# Shaping a nanobody against a P-II family nitrogen regulator

How does a binder grip a surface that is part oily and part acidic? On this target, a P-II family nitrogen regulator from Mycoplasmatota, the site consists of two helical stretches and a loop, where nonpolar side chains lie among aspartates and glutamates. Covering nonpolar groups is generally favorable, but taking water away from a carboxylate is costly unless a polar partner replaces it.

Target sequence: MVNLVIVLNKQEYLDDILTVLVENNVKGATIIDSQGMGSAIVSGDYRNIPLFGSLRNIIHDKHPYSKTIFTVVKEEIVEDLIKAIKDIFPEKKPGIGFMFTMPVNNIYLLDK

Starting nanobody (VHH): EVQLVESGGGLVQAGGSLRLSCVASGITLSTYLLAWYRQPPGNERDWVATIIGTRTHYADSVKGRFTVSRDNAKNTLYLQMNSLEPEDTATYYCWDQKRRIWGQGTLVTVSS

Backbone model:
């Protein structure tokens, strides 16, 4: 089993992500509100952090908040699932988000 | 034996409209993700529009002018193209995500 983690900065695509998960027989996922370092710098009291060229681009963003999606899936489907999710974004544009996987050793259900 | 067949291309004056169709033979079209792409003469294939479930997404260059839709009863994907410009001249292809197959294309020529 692996945990597929999806960090989605363009929240308008959340329903598309969930549709792909359902169509690929994913039984469930956890969705949390999340915030990247760039958004935290702009919205927080980090005014003493030096602003460089790359951070100027972050400041021009509308303080993006993210969704982070966790789903535990079988290893044999994860690569096909990643491909299906990527098909939502046929153009390579910055700021959509990213995905990664983590191994899962054991799963302990709270109703057992 | 599985084929996607596009139709509805042709020669049209700038400002005109065309409706493209894509019909699958030998299979049911994907019910969750279908797309239109176009290849201008001498250029690479560019994404045009995607339909996923009931949601639609468009390349910036066609947003507001093109509409993608599907009719599951007719097993057909459509692209309504309005306010056509010479830059829309291309061979248009439909794409089925589930099977990762392309149609043979239909040529659209927009004259100035």
């Amino acid at each position: 089993m692996v945990n597929l983690v999806i960090v989605l900065n363009k929240q308008e695509y959340l329903d598309d992500i969930l549709t792909v998960l359902v169509e690929n027989n994913v039984k469930g996922a956890t969705i949390i509100d999340s915030q990247g370092m760039g958004s935290a710098i702009v919205s927080g009291d980090y005014r003493n952090i030096p602003l460089f060229g790359s951070l100027r681009n972050i400041i021009h963003d509308k303080h993006p908040y993210s969704k982070t999606i966790f789903t535990v899936v079988k290893e044999e489907i994860v690569e096909d699932l990643i491909k299906a999710i990527k098909d939502i974004f046929p153009e390579k544009k910055p700021g959509i988000g990213f995905m990664f996987t983590m191994p899962v050793n054991n799963i302990y259900l709270l109703d057992k | 034996e599985v084929q996607l067949v596009e139709s509805g291309g042709g020669l049209v004056q700038a400002g005109g409209s065309l409706r493209l169709s894509c019909v699958a033979s030998g299979i049911t079209l994907s019910t969750y993700l279908l797309a239109w792409y176009r290849q201008p003469p001498g250029n690479e294939r560019d994404w045009v529009a995607t339909i996923i479930g009931t949601r639609t997404h468009y390349a910036d260059s066609v947003k507001g002018r093109f509409t993608v839709s599907r009719d599951n009863a007719k097993n057909t994907l459509y692209l309504q193209m309005n306010s056509l410009e010479p830059e829309d001249t291309a061979t248009y292809y439909c794409w089925d995500q589930k099977r990762r197959i392309w149609g043979q294309g239909t040529l659209v020529t927009v004259s100035s």

All structures and outcomes here are computed predictions, with no experimental measurement behind them. Residues are numbered sequentially along each chain, without an antibody numbering scheme.

In the starting model, the nanobody's CDR2 loop lies along the target helix bearing Y13, D16 and T19. CDR1 reaches the target's E23 and D87, and CDR3 gathers around D87. In the framework, W47 rests against the target's P90 and E91, while D60 pairs with its K93. Each step alters the current lead, initially this design, and is compared with it.

## Step 1: R100K

The binder's R100, in CDR3, forms a salt bridge with the target's D87. With lysine in its place, the design ranks worse and is set aside.

K100 only grazes D87, and the binder's H57 loses some contact with the target's D16. Positive charge alone seems insufficient: arginine's longer reach and broad guanidinium group probably suit this carboxylate better.

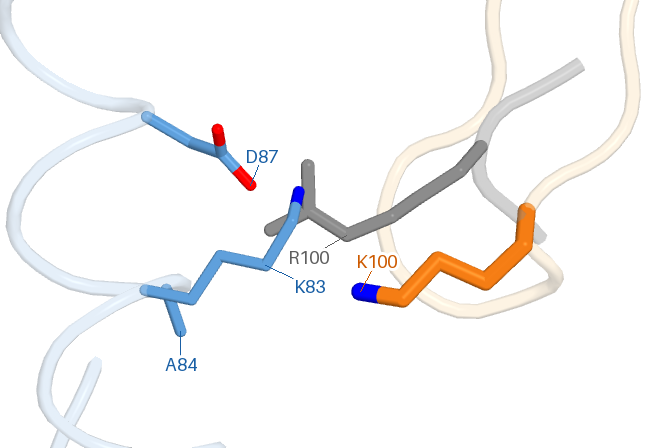
R100K near target K83, A84 and D87, with the old side chain in gray, the new one in orange and target residues in blue. Only one of the repeated predictions is pictured each time, with dashes for its possible hydrogen bonds; the text follows the consensus of the predictions, so the two can differ.

## Step 2: T54D/R99N

Neither T54 in CDR2 nor R99 in CDR3 is in steady contact with the target. The double substitution ranks far worse, so the lead is unchanged.

No reliable binding arrangement emerges, and lost contacts cannot explain that. Both substitutions make the binder more negative, which might matter beside an acidic site, but their effects cannot be separated.

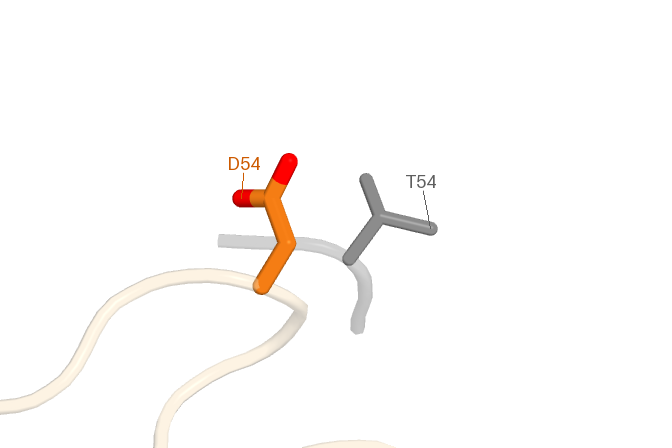
The T54D substitution, with no target residue near enough to be drawn.

## Step 3: I52W

I52, in CDR2, nestles against the target's D16, T19 and I88, spanning both helical stretches. Tryptophan here ranks far worse, and isoleucine stays.

The variant cannot be placed on the target with confidence. A likely reason is that the space fits a compact, branched side chain and cannot accommodate an indole ring.

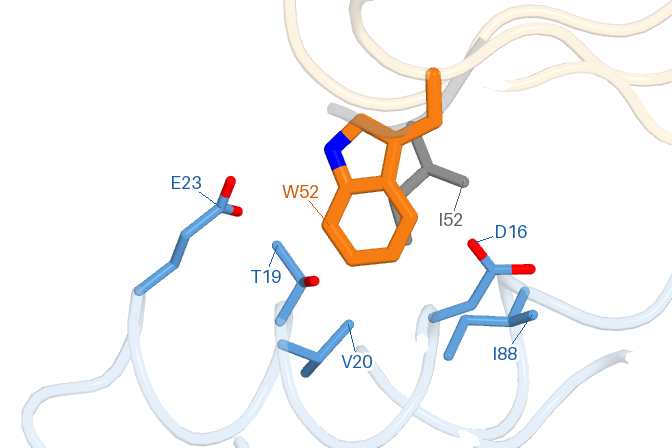
I52W beside target D16, T19, V20, E23 and I88.

## Step 4: L33F

The binder's L33, in CDR1, touches the target's D87. The phenylalanine variant ranks better and becomes the current lead.

F33 keeps that contact and also reaches the target's V20 and I88. Its larger, flat ring appears to cover a nonpolar patch between the helices that leucine leaves unused.

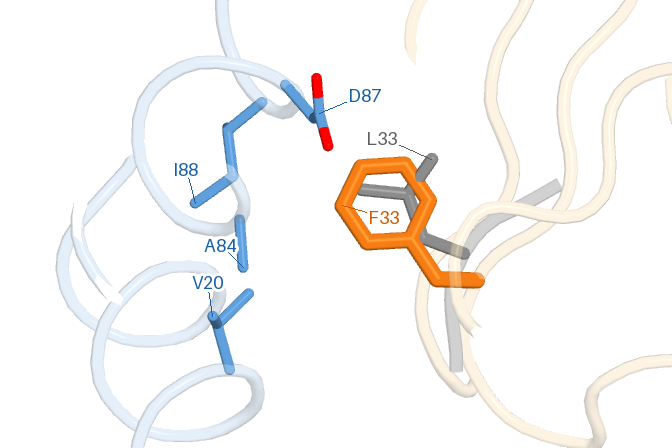
L33F among target V20, A84, D87 and I88.

## Step 5: Y32P/G53L

In the current lead, CDR1's Y32 lies against the target's V20 and E23, while CDR2's G53 makes no lasting contact. Together the substitutions rank better, and both are carried forward along with F33.

P32 touches the target's T19 and E23, and L53 also settles against T19. Elsewhere, the binder's R100 gains contact with the target's K83, and its H57 loses some with D16. Leucine may add useful nonpolar coverage and proline may stiffen CDR1, but neither can be credited individually.

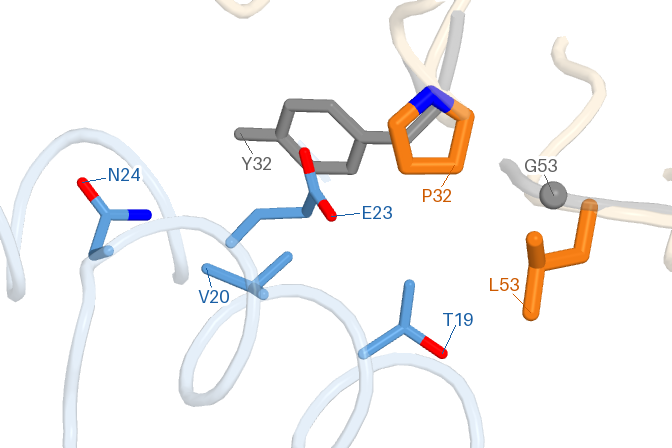
Y32P/G53L next to target T19, V20, E23 and N24.

## Step 6: I52A

The binder's I52 still sits against the target's D16, T19 and I88. Trimming it to alanine gives a design that ranks far worse and is dropped.

The model finds no convincing way to dock it. Alanine presumably leaves a gap where tryptophan would crowd, suggesting that this position needs a close match in size and shape.

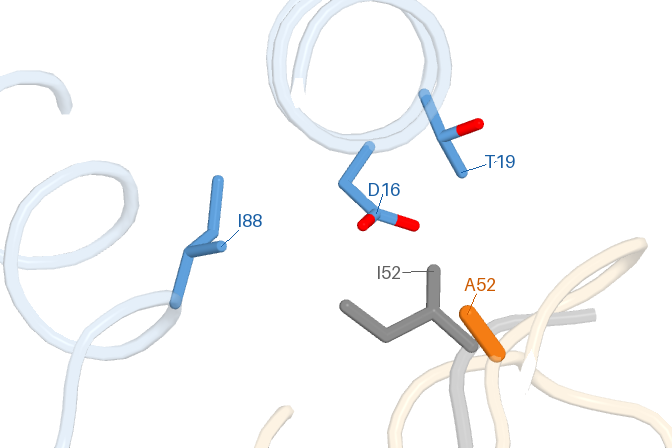
I52A with target D16, T19 and I88.

## Step 7: W95N

W95, at the base of CDR3, leans on the target's D87. The asparagine variant ranks far worse, so the lead keeps its tryptophan.

How the chains meet becomes uncertain. Asparagine could in principle hydrogen-bond to a carboxylate, but the indole's broad surface seems to matter more, perhaps also by supporting neighboring binder side chains.

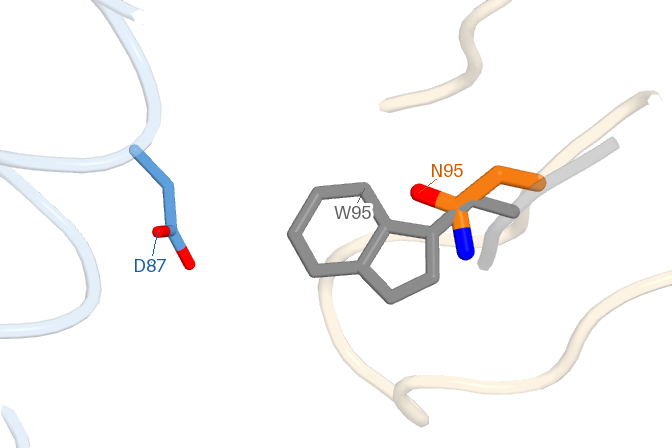
W95N beside target D87.

## Step 8: F33R

The binder's F33 covers the target's V20, D87 and I88. Arginine in this position ranks far worse and is not kept.

R33 forms a salt bridge with the target's E23 in place of the ring's contacts. The binder's W95 also loses touch with D87, and its Q97 shifts a hydrogen bond from that residue's side chain to its backbone. The new ion pair apparently cannot repay the lost nonpolar packing and the disturbance around D87.

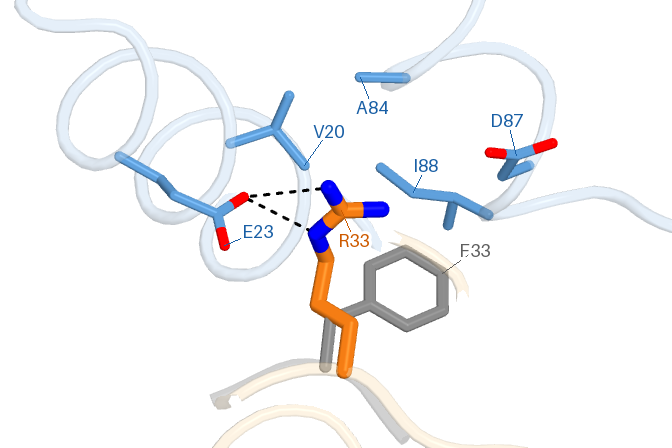
F33R amid target V20, E23, A84, D87 and I88.

## Step 9: R100Y

In the current lead, R100 touches the target's K83 as well as pairing with D87. Tyrosine ranks far worse, leaving the lead as it is.

The binder moves to a different position, where Y100 lies against the target's A29 and T30, hydrogen-bonding to their backbone and to the T30 side chain. Arginine's salt bridge may help hold the original orientation, and these new bonds do not appear to compensate.

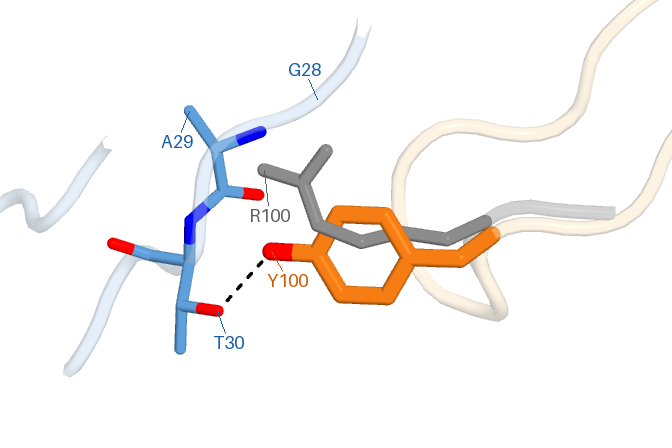
R100Y near target G28, A29 and T30, with the old binder laid onto the new pose.

## Step 10: R55S

R55, in CDR2, runs along the target's D15 and D16 and forms a salt bridge with D16. With serine, the design ranks far worse and is discarded.

No dependable complex is predicted. Serine is short and neutral, so it probably can neither reach these aspartates nor offset their charge.

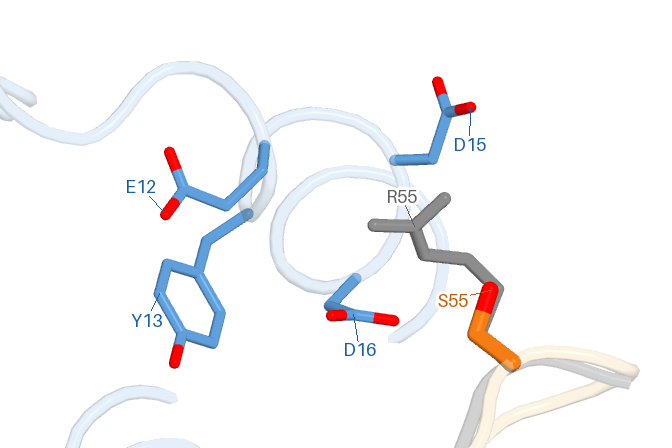
R55S near target E12, Y13, D15 and D16, with the variant laid onto the earlier design's pose.

## Step 11: R100D

This substitution reverses the charge of the binder residue that meets the target's K83 and D87. The result ranks worse, and R100 remains.

D100 has no persistent contact with the target. The binder's Q97 gains contact with the target's A84, while its D60 comes close to the like-charged E91. Lysine, tyrosine and aspartate all give up the salt bridge to D87, a plausible shared cause, though it does not explain why tyrosine fares worst.

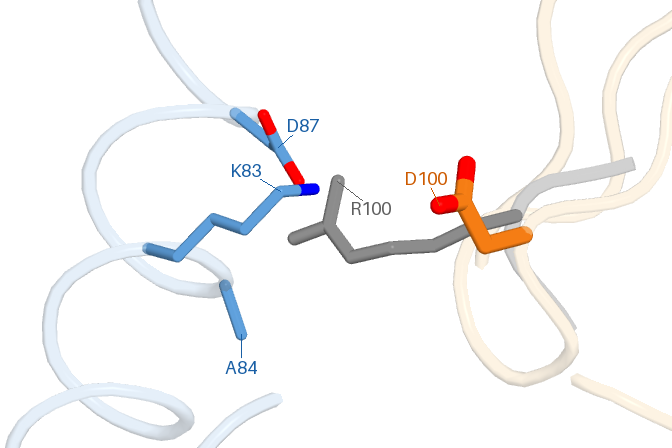
R100D near target K83, A84 and D87.

## Step 12: F33A

Alanine replaces the CDR1 ring that rests on the target's V20, D87 and I88. This variant ranks far worse, so F33 is retained.

Its placement on the target is unresolved. With phenylalanine ahead of leucine, and both alanine and arginine far behind phenylalanine, the position seems to need bulk that is also nonpolar.

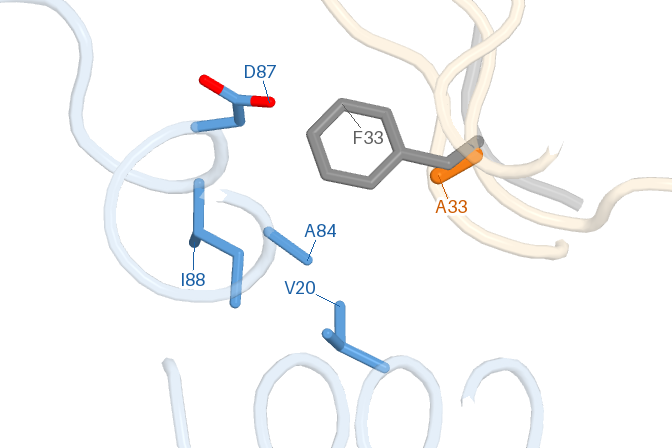
F33A with target V20, A84, D87 and I88.

## Step 13: P32R/F33A

In CDR1, P32 contacts the target's T19 and E23, and F33 contacts V20, D87 and I88. Changing both ranks far worse, and neither substitution is adopted.

The prediction offers no trustworthy binding mode. F33A alone already has this effect, so we learn only that an arginine near the target's E23 does not rescue it.

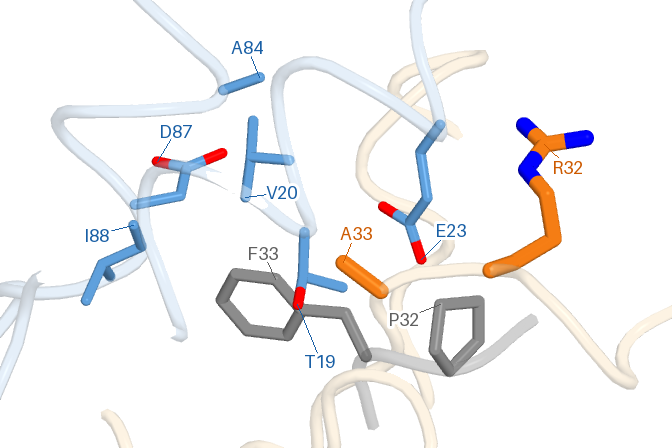
P32R/F33A beside target T19, V20, E23, A84, D87 and I88.

## Step 14: I52H/W95N

The binder's I52 meets the target's D16, T19 and I88, while its W95 meets D87. The pair of substitutions ranks far worse, and the lead stands.

Again the complex is poorly defined. Histidine's polar ring may be a poor substitute for isoleucine, but W95N is damaging enough by itself to hide any effect of I52H.

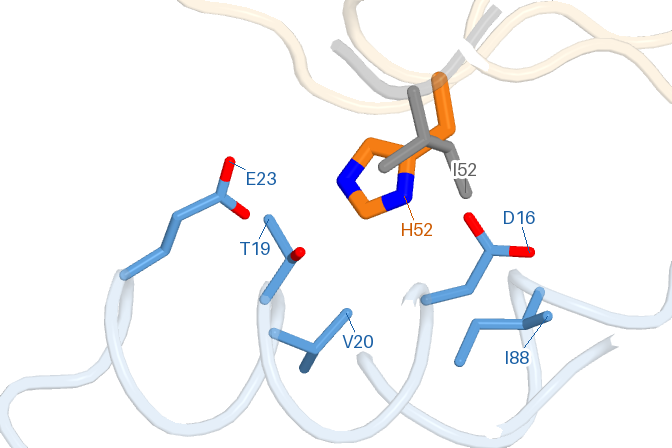
I52H, from the I52H/W95N variant, near target D16, T19, V20, E23 and I88.

## Step 15: R55P

The binder's R55 lies against the target's D15 and forms an ion pair with D16. Proline here ranks far worse and is not taken forward.

The binder has no well-supported position on the target. Proline may distort CDR2, but serine fares similarly, so the simpler inference is that both lack arginine's reach and charge.

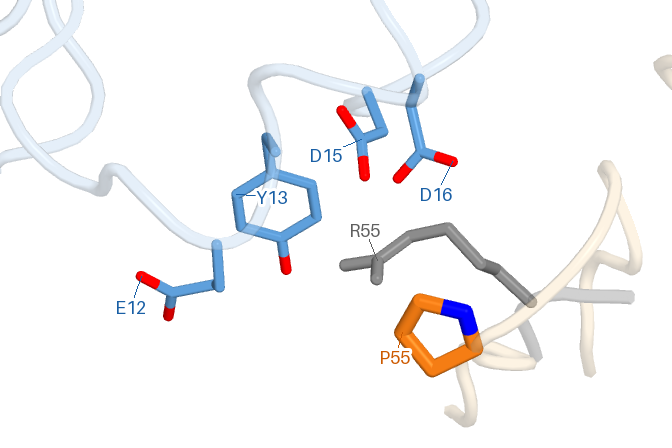
R55P near target E12, Y13, D15 and D16, with the variant laid onto the earlier design's pose.

## Step 16: F33A/T54D

The binder's F33 sits against the target's V20, D87 and I88, whereas its T54 has no stable target contact. This combination ranks far worse and is set aside.

No credible docked arrangement results. Losing the phenylalanine is sufficient to account for that, so the effect of T54D alone remains unknown.

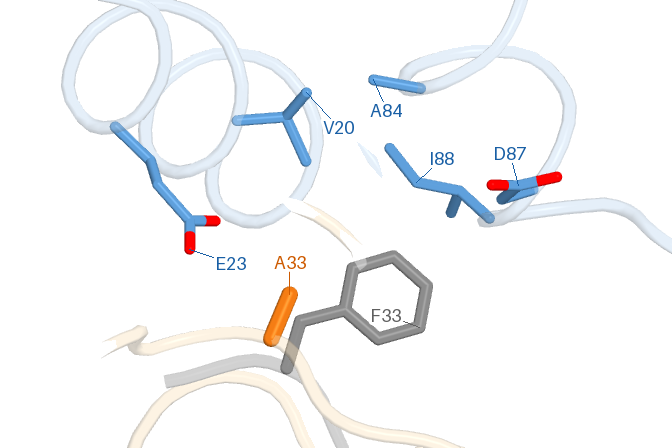
F33A, from the F33A/T54D variant, near target V20, E23, A84, D87 and I88.

## The final design

The best design overall is the lead from step 5, carrying Y32P/L33F/G53L. It ranks far better than the starting nanobody, and its interface is predicted with confidence.

Final sequence: EVQLVESGGGLVQAGGSLRLSCVASGITLSTPFLAWYRQPPGNERDWVATIILTRTHYADSVKGRFTVSRDNAKNTLYLQMNSLEPEDTATYYCWDQKRRIWGQGTLVTVSS

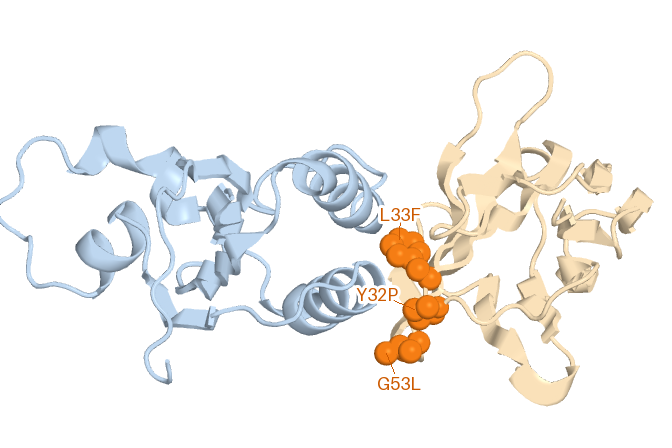
The whole final complex, with the target in pale blue, the binder in pale orange and side chains that differ from the start as orange spheres.

## What this target wants from a binder

The predictions favor a well-fitted nonpolar center. At binder position 33, that means a large hydrophobic ring over the target's V20 and I88. At position 52, it means a medium, branched side chain against D16, T19 and I88. The binder's P32 and L53 extend coverage around the target's T19, though they are supported only as a pair.

Around this center, the predictions favor arginines facing the target's aspartates: R55 for D16 and R100 for D87, with the bulky W95 also against D87. The binder's H57 and Q97 hydrogen-bond to D16 and D87 respectively, while its W47 and D60 engage the target loop from P90 to K93. These last four positions are never varied, so their preferences are untested.

The predictions argue against shrinking position 33 or 95, making position 52 much larger or smaller, and replacing either arginine, even with lysine at position 100. They also warn against trading the nonpolar contacts at position 33 for a salt bridge, however inviting the nearby acids look.